Student: A tryptophan on the ribosome maturation factor RimM from Geotalea uraniireducens lies against the tail of a 76-residue minibinder. The target is MSSGNETVLIGKVSATHGVRGQLRITPFSGDVDSLLTLRSIMVKKPGGEMEIFAVAASKAHGKKVIITLKAFDNINQVLHLVGRELYALREQLPELPEDEYYWCDLLGLQVVTEEGESLGELVDIIVTGSNDVYVVQGSGREILIPALADVVLDVDSDAKRMTVSLPEGLLDL

The starting binder is QEEEEDEEEEEYKKLKLINEIIEKIRKMLKQMGGGSKEAELYLLLLYLKLLKLFRRKNRPFRSRRRYFLRRRKQRR

In silico complex, binder last:
Amino acid sequence: MSSGNETVLIGKVSATHGVRGQLRITPFSGDVDSLLTLRSIMVKKPGGEMEIFAVAASKAHGKKVIITLKAFDNINQVLHLVGRELYALREQLPELPEDEYYWCDLLGLQVVTEEGESLGELVDIIVTGSNDVYVVQGSGREILIPALADVVLDVDSDAKRMTVSLPEGLLDL
Amino acid sequence: QEEEEDEEEEEYKKLKLINEIIEKIRKMLKQMGGGSKEAELYLLLLYLKLLKLFRRKNRPFRSRRRYFLRRRKQRR
């Protein structure tokens, strides 16, 4: 069951913005749009628990997001947040178009062929500047699967399953 | 965090170079009349083999959180 407690790391406070307590956020992986819909953000305390801040407003600023927190209106109130990593509840992330996925939804999927053969679990994603490559760990073997439309045929998040069509020779690598 | 980011950037540059080499080979093969489905398959397999050999493994905090945000399936 997908609960409201799942959190994802979304970015980092890179600086304050202005003197009225706004914050400049650097999104991880460059995804500005996902941050614009957040109603709250979280910072991990030294003991591991989350401190939650309500978002009053957000706007894109180039590759950054400017966020105003409801509780704060002065720069001195937010200086301690600079440098901190930000989290959000997974449920707050916007719905994605077909064939787009959050990486948190891909890690852990069981990967099978069209014929139903299990290849293993998706455990890592390689970023190369071109197509991403999924790392699938099976029993005693590691399989690299290119994230191409002709290869990745279906992703069923509810069943936690990815169905692939392997290029000839891929399993012999 | 800053040292981790430097290592990640260094790996990305290396993997990107592998991709650039594969693309150059693809271009040369097309110029020599070798642009076929078979040639594309061999280039894909070569690319994946090189990635498997040169990617960094055992990166304890690379997988923690940095790639949990949005990525799309490439080219469709």

How do they fit together?

Tutor: That tryptophan is target W103. The binder's short strand pairs with nearby Y101, while its second helix covers target V133, P146, L170 and L173. All structures and binding effects here are computed, not measured. Mutated positions are the binder's, their contacts are the target's, and each design is compared with the template, the best so far.

Student: How would you categorise R to Y at position 71 with Q to I at 74?

Tutor: Affinity-neutral, by prediction. Y71 keeps the strand's backbone bond to Y101, trading W103 for L106, D132 and a hydrogen bond to Y134. In the tail, I74 swaps a backbone bond to A147 for packing on A147, L148, A149 and V152. The exchanges may cancel, and the template stays.

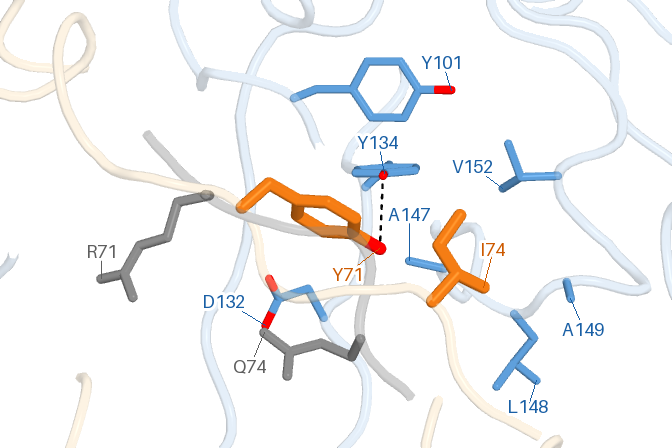
R to Y at 71 and Q to I at 74 near Y101, Y134 and L148, with old side chains gray, new ones orange and target residues blue. Each close-up shows one of several predicted models, with close polar atoms joined by dashes; only those that persist from model to model count as bonds in the text.

Student: Any binding penalty from F to L at position 68 and R to E at 70?

Tutor: None predicted, and no bonus either. The pose shifts: loop residue 68 leaves target V8, and 70 loses its salt bridges to target D31 and E100. New backbone bonds to C104 and W103 may compensate. Neither mutation is kept.

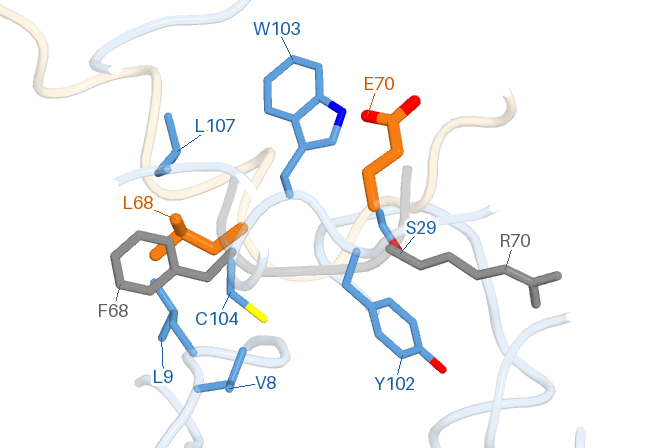
F to L at 68 and R to E at 70 near target V8, S29, W103 and C104.

Student: Are R to F at position 65, Y to G at 67, L to F at 69 and R to Q at 72 likely to make the binder stickier?

Tutor: No, likely unchanged in the model, so the template stands. F65 finds greasy company in target V8, L9, C104 and L107, while G67 remains marginal. F69 meets Y102 but loses the backbone bond to W103, and Q72 gives up the E100 salt bridge.

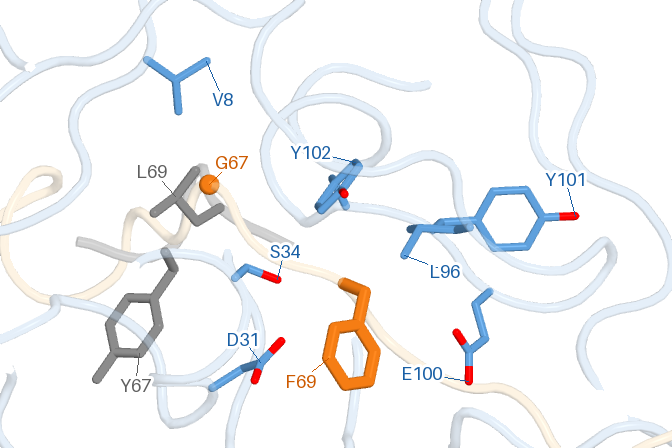
L to F at 69 and Y to G at 67 near E100, Y101 and Y102, with the old binder laid onto the new pose.

Student: Do R to T at position 72 and Q to I at 74 make it bind better?

Tutor: Yes, predicted binding goes up, making this the template. The pose shifts, and T72, instead of bridging to E100, pairs with the Y101 backbone, nestles against Y101, W103 and Y134, and hydrogen-bonds to D132 and Y134. I74 bonds to the D99 backbone and covers Y101, L148, A149 and V152. Threonine's branched shape suits strands, and its hydroxyl suits polar neighbours, though neither mutation is isolated.

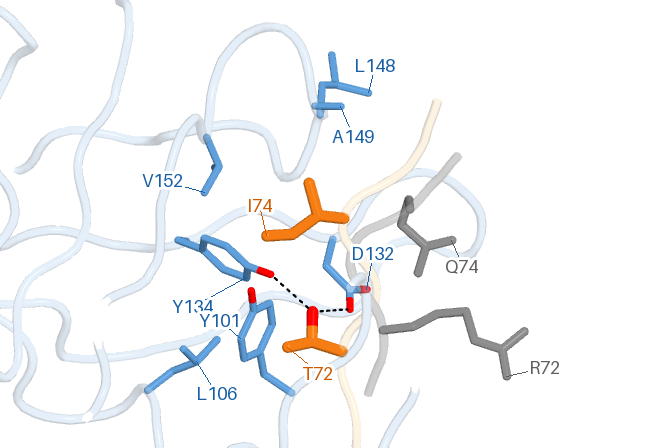
R to T at 72 and Q to I at 74 near Y101, D132, Y134 and V152.

Student: Do Y to F at position 12 and L to V at 41 give the target a stronger partner?

Tutor: No, an equivalent one computationally, so both are dropped. F12, in the first helix, settles onto V127 and G129, which tyrosine only grazed. V41, in the second, still just brushes P167.

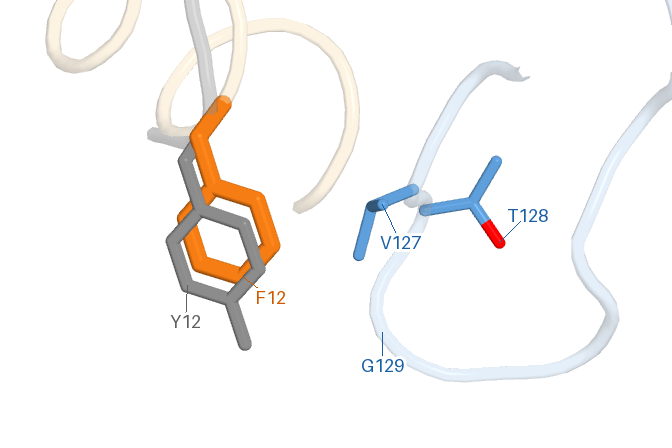
Y to F at 12 beside V127, T128 and G129.

Student: Which category fits L to M at position 51?

Tutor: Predicted affinity-neutral. From the second helix, flexible methionine reaches I126 and T128 as well as leucine's partner V133. Touching more brings no evident gain, and leucine stays.

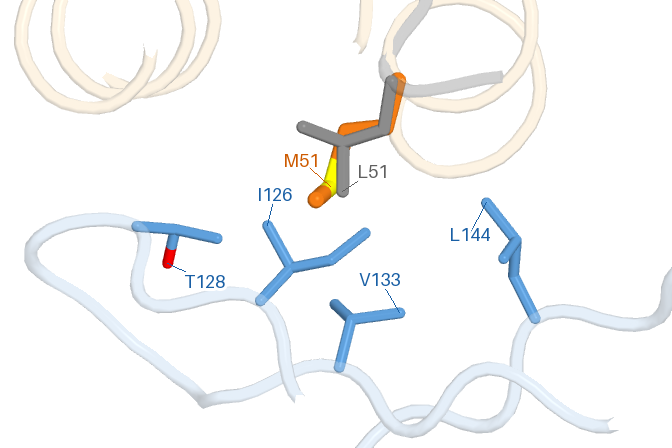
L to M at 51 near I126, T128 and V133.

Student: Is there a penalty for L to H at position 41, L to I at 51, K to A at 52 and K to R at 73?

Tutor: None; the prediction is a bonus, and all four enter the template. H41 rests on P167 and E168, hydrogen-bonding to the latter's backbone. I51 moves from V133 to L144, while A52 sheds lysine's bonds to the E142 and L173 backbones. On the strand, R73 adds salt bridges to D99 and E100, which lysine merely touched. That charge match is plausible help, but the credit can't be divided.

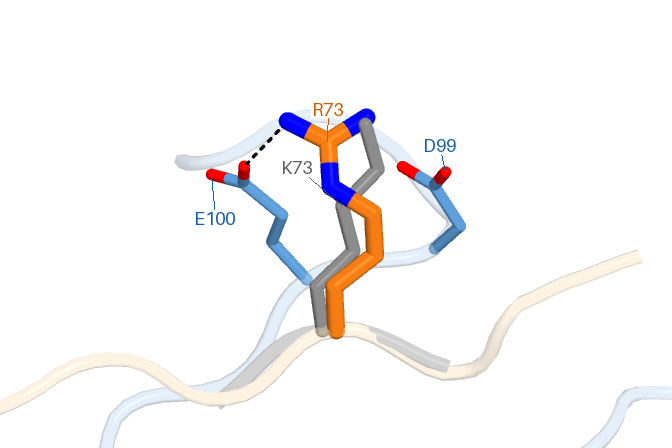
K to R at 73 beside D99 and E100.

Student: Is Y to H at position 47 likely to be stickier?

Tutor: Yes, predicted stickier, and it becomes the template. Tyrosine in the second helix hydrogen-bonded to T128 and the N131 backbone; histidine only skims T128 and S130. Elsewhere, binder N19 gains a hydrogen bond to S130, and binder R70 meets target S29. A smaller ring may let the target loop settle, but the contacts don't really explain the gain.

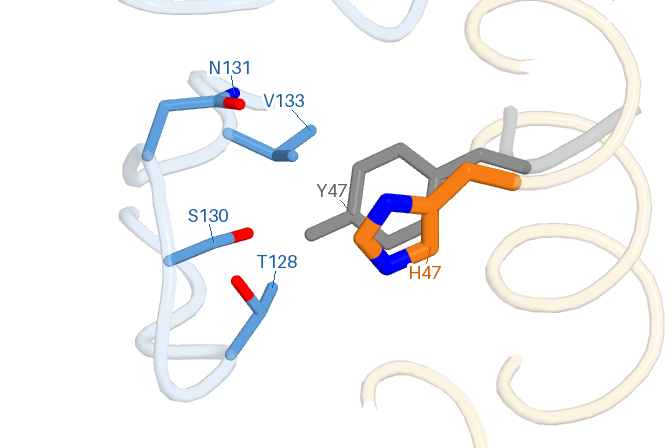
Y to H at 47 near T128, S130 and N131.

Student: Does binding improve with Y to E at position 12, I to M at 51, F to Q at 68 and R to M at 71?

Tutor: No, it is predicted to bind worse, and the template holds. E12 abandons V127, T128 and G129, and M51 leaves L144 for T128 and V133. Q68 loses L107 while bonding to the target L9 backbone. M71 keeps L96 and Y102 but, being uncharged, forfeits the salt bridge to target D31. Any of these could contribute.

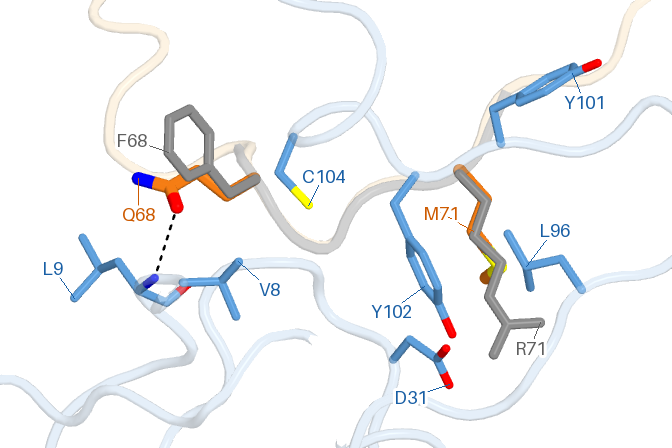
R to M at 71 and F to Q at 68 near target L9, D31, Y102 and C104.

Student: Do T to V at position 72 and I to V at 74 make a stronger partner?

Tutor: No, a weaker one by prediction, so neither stays. V74 retains isoleucine's contacts. V72 resembles threonine in shape but lacks the hydroxyl, and the hydrogen bonds to D132 and Y134 vanish. That seems the likeliest cause, although binder R73 also loses its D99 bridge.

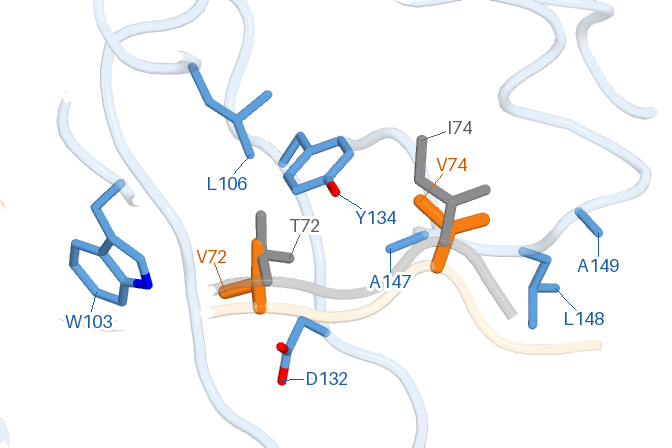
T to V at 72 and I to V at 74 near D132, Y134 and L148.

Student: How do you classify L to F at position 44, L to Q at 48, I to T at 51 and L to M at 69?

Tutor: Strongly affinity-reducing in the model, and discarded. L48 sat among V133, P146, L170 and L173; polar Q48 leaves them for L144, probably a costly retreat from a greasy patch. F44 exchanges L148 for V151, L166 and L170, T51 stays on L144, and M69 adds target L35 to I10 and L93.

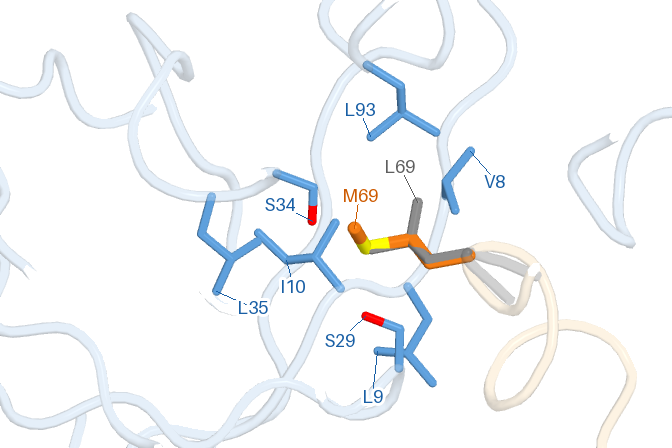
L to M at 69 near target I10, L35 and L93.

Student: Any penalty from Y to E at position 67?

Tutor: Neither penalty nor bonus is predicted. Glutamate lies against W103 as tyrosine did, suggesting this loop position needs no aromatic ring. The template keeps tyrosine.

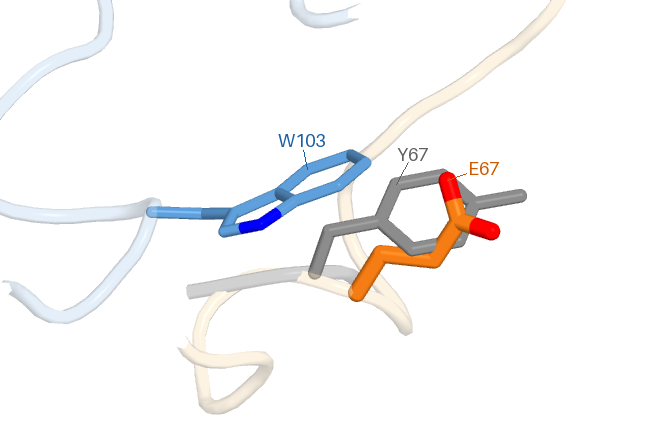
Y to E at 67 beside W103.

Student: Would L to F at position 15, L to A at 48, I to L at 51 and R to N at 70 make it stickier?

Tutor: No, it is expected to be far less sticky, so none is kept. F15 stays on I126, L51 moves from L144 to V133, and N70 keeps W103 but loses target S29. Tiny A48 hardly reaches the patch leucine filled, which makes it my main suspect.

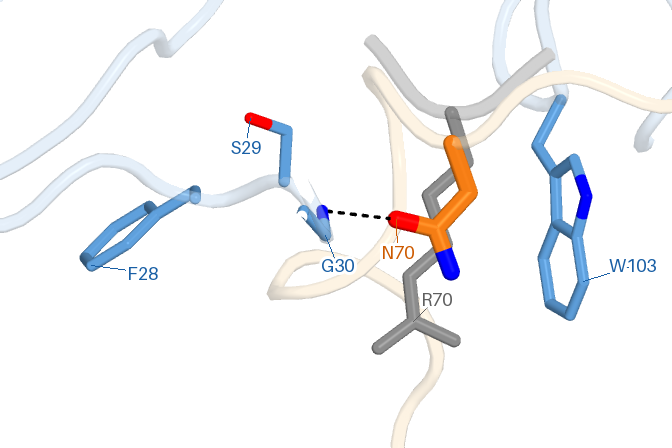
R to N at 70 near target S29 and W103.

Student: Does H to L at position 41 improve binding?

Tutor: No, predicted binding stays about the same, and histidine remains. Restoring leucine loosens contact with P167 and E168 and removes the hydrogen bond, so H41 probably wasn't driving the earlier four-mutation gain.

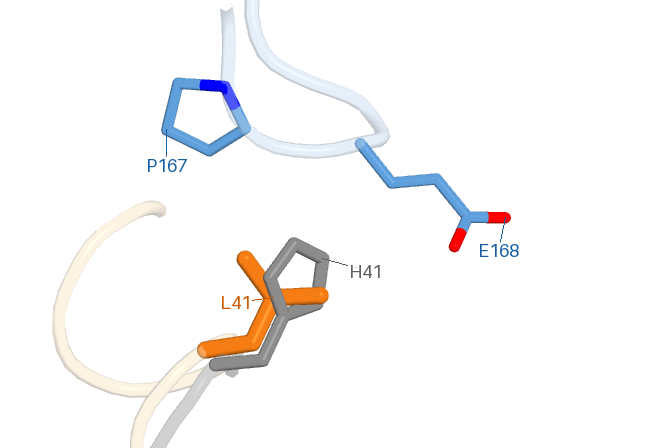
H to L at 41 beside P167 and E168.

Student: Does R to N at position 66 yield a stronger partner?

Tutor: No, an equivalent one in the model. Both side chains lean on target F28, so this loop position apparently needs no charge. The template is unchanged.

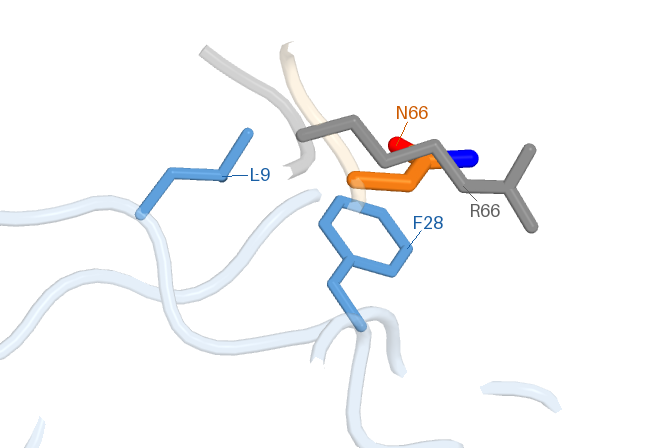
R to N at 66 near target L9 and F28.

Student: What category fits L to A at position 45, R to K at 55, R to V at 73 and I to L at 74?

Tutor: Affinity-reducing, as predicted, and not carried forward. In the second helix, A45 loses G169, and K55 keeps the E142 bridge but loses D124 and V135. V73 cannot bridge to D99 or E100, while L74 trades L148 for contacts including Y134 and A147. Weaker pairing with the target's acids may contribute.

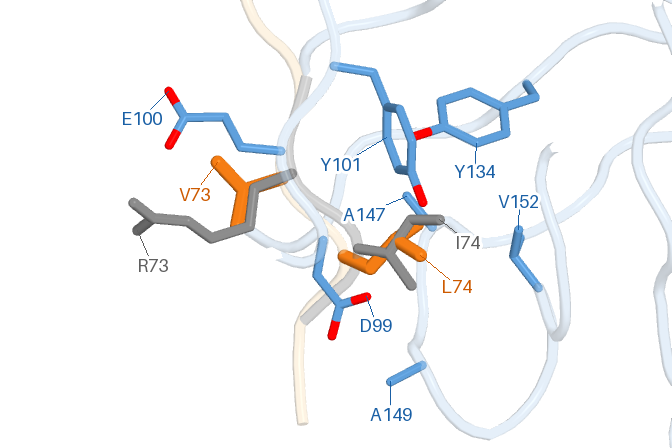
I to L at 74 and R to V at 73 near D99, E100 and Y134.

Student: Any penalty from L to W at position 48, I to Y at 51, R to W at 64 and T to M at 72?

Tutor: Yes, a large predicted penalty. W48 spreads to N131, L144 and I145 but loses L173, and neighbouring binder L44 slips off P146. Y51 leaves L144 for T128 and V133, and loop residue W64 adds W103 and D124. M72 loses the hydrogen bonds to D132 and Y134. The added bulk may disturb the helix's fit, though no single cause is isolated.

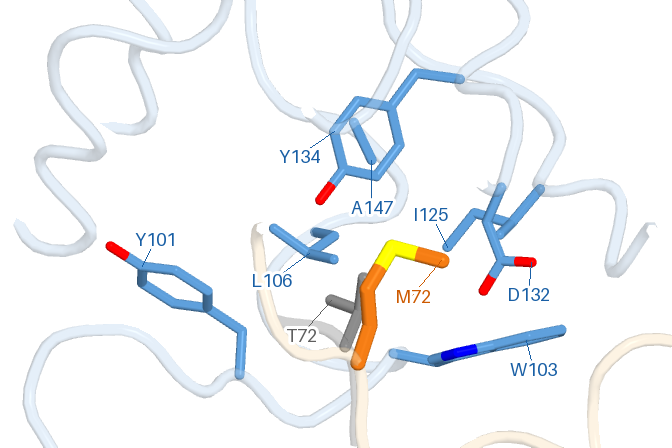
T to M at 72 near Y101, D132 and Y134.

Student: Which design comes out best overall?

Tutor: The template completed by Y to H at position 47. It carries H41, H47, I51, A52, T72, R73 and I74, and is predicted to bind far better than the start, with a confidently modelled interface. Its sequence is QEEEEDEEEEEYKKLKLINEIIEKIRKMLKQMGGGSKEAEHYLLLLHLKLIALFRRKNRPFRSRRRYFLRRTRIRR

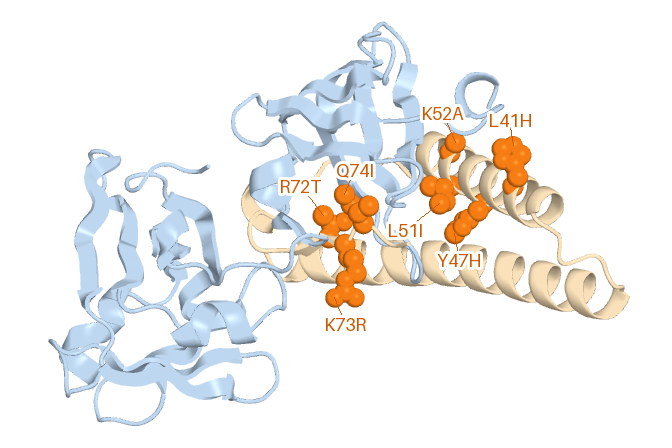
The final complex, with the target pale blue, the binder pale orange and side chains that differ from the start as orange spheres.

Student: So what does this target want from a binder?

Tutor: The predictions favor a hydrophobic helix face plus a backbone-paired strand. On the helix, that means binder L44 and L48 over target P146 and its greasy neighbours, histidine rather than tyrosine at 47, and R55 facing target D124 and E142. Along the strand and tail, they favor T72 bonding to target D132 and Y134, I74 against L148, A149 and V152, and arginines at 71 and 73 facing D31, D99 and E100. Binder positions 41, 66 and 67 look tolerant.

They argue against making 48 polar, tiny or bulky, removing the hydroxyl at 72, or stripping those positive charges, though each warning comes from combined mutations. Extra contacts alone don't guarantee better predicted binding.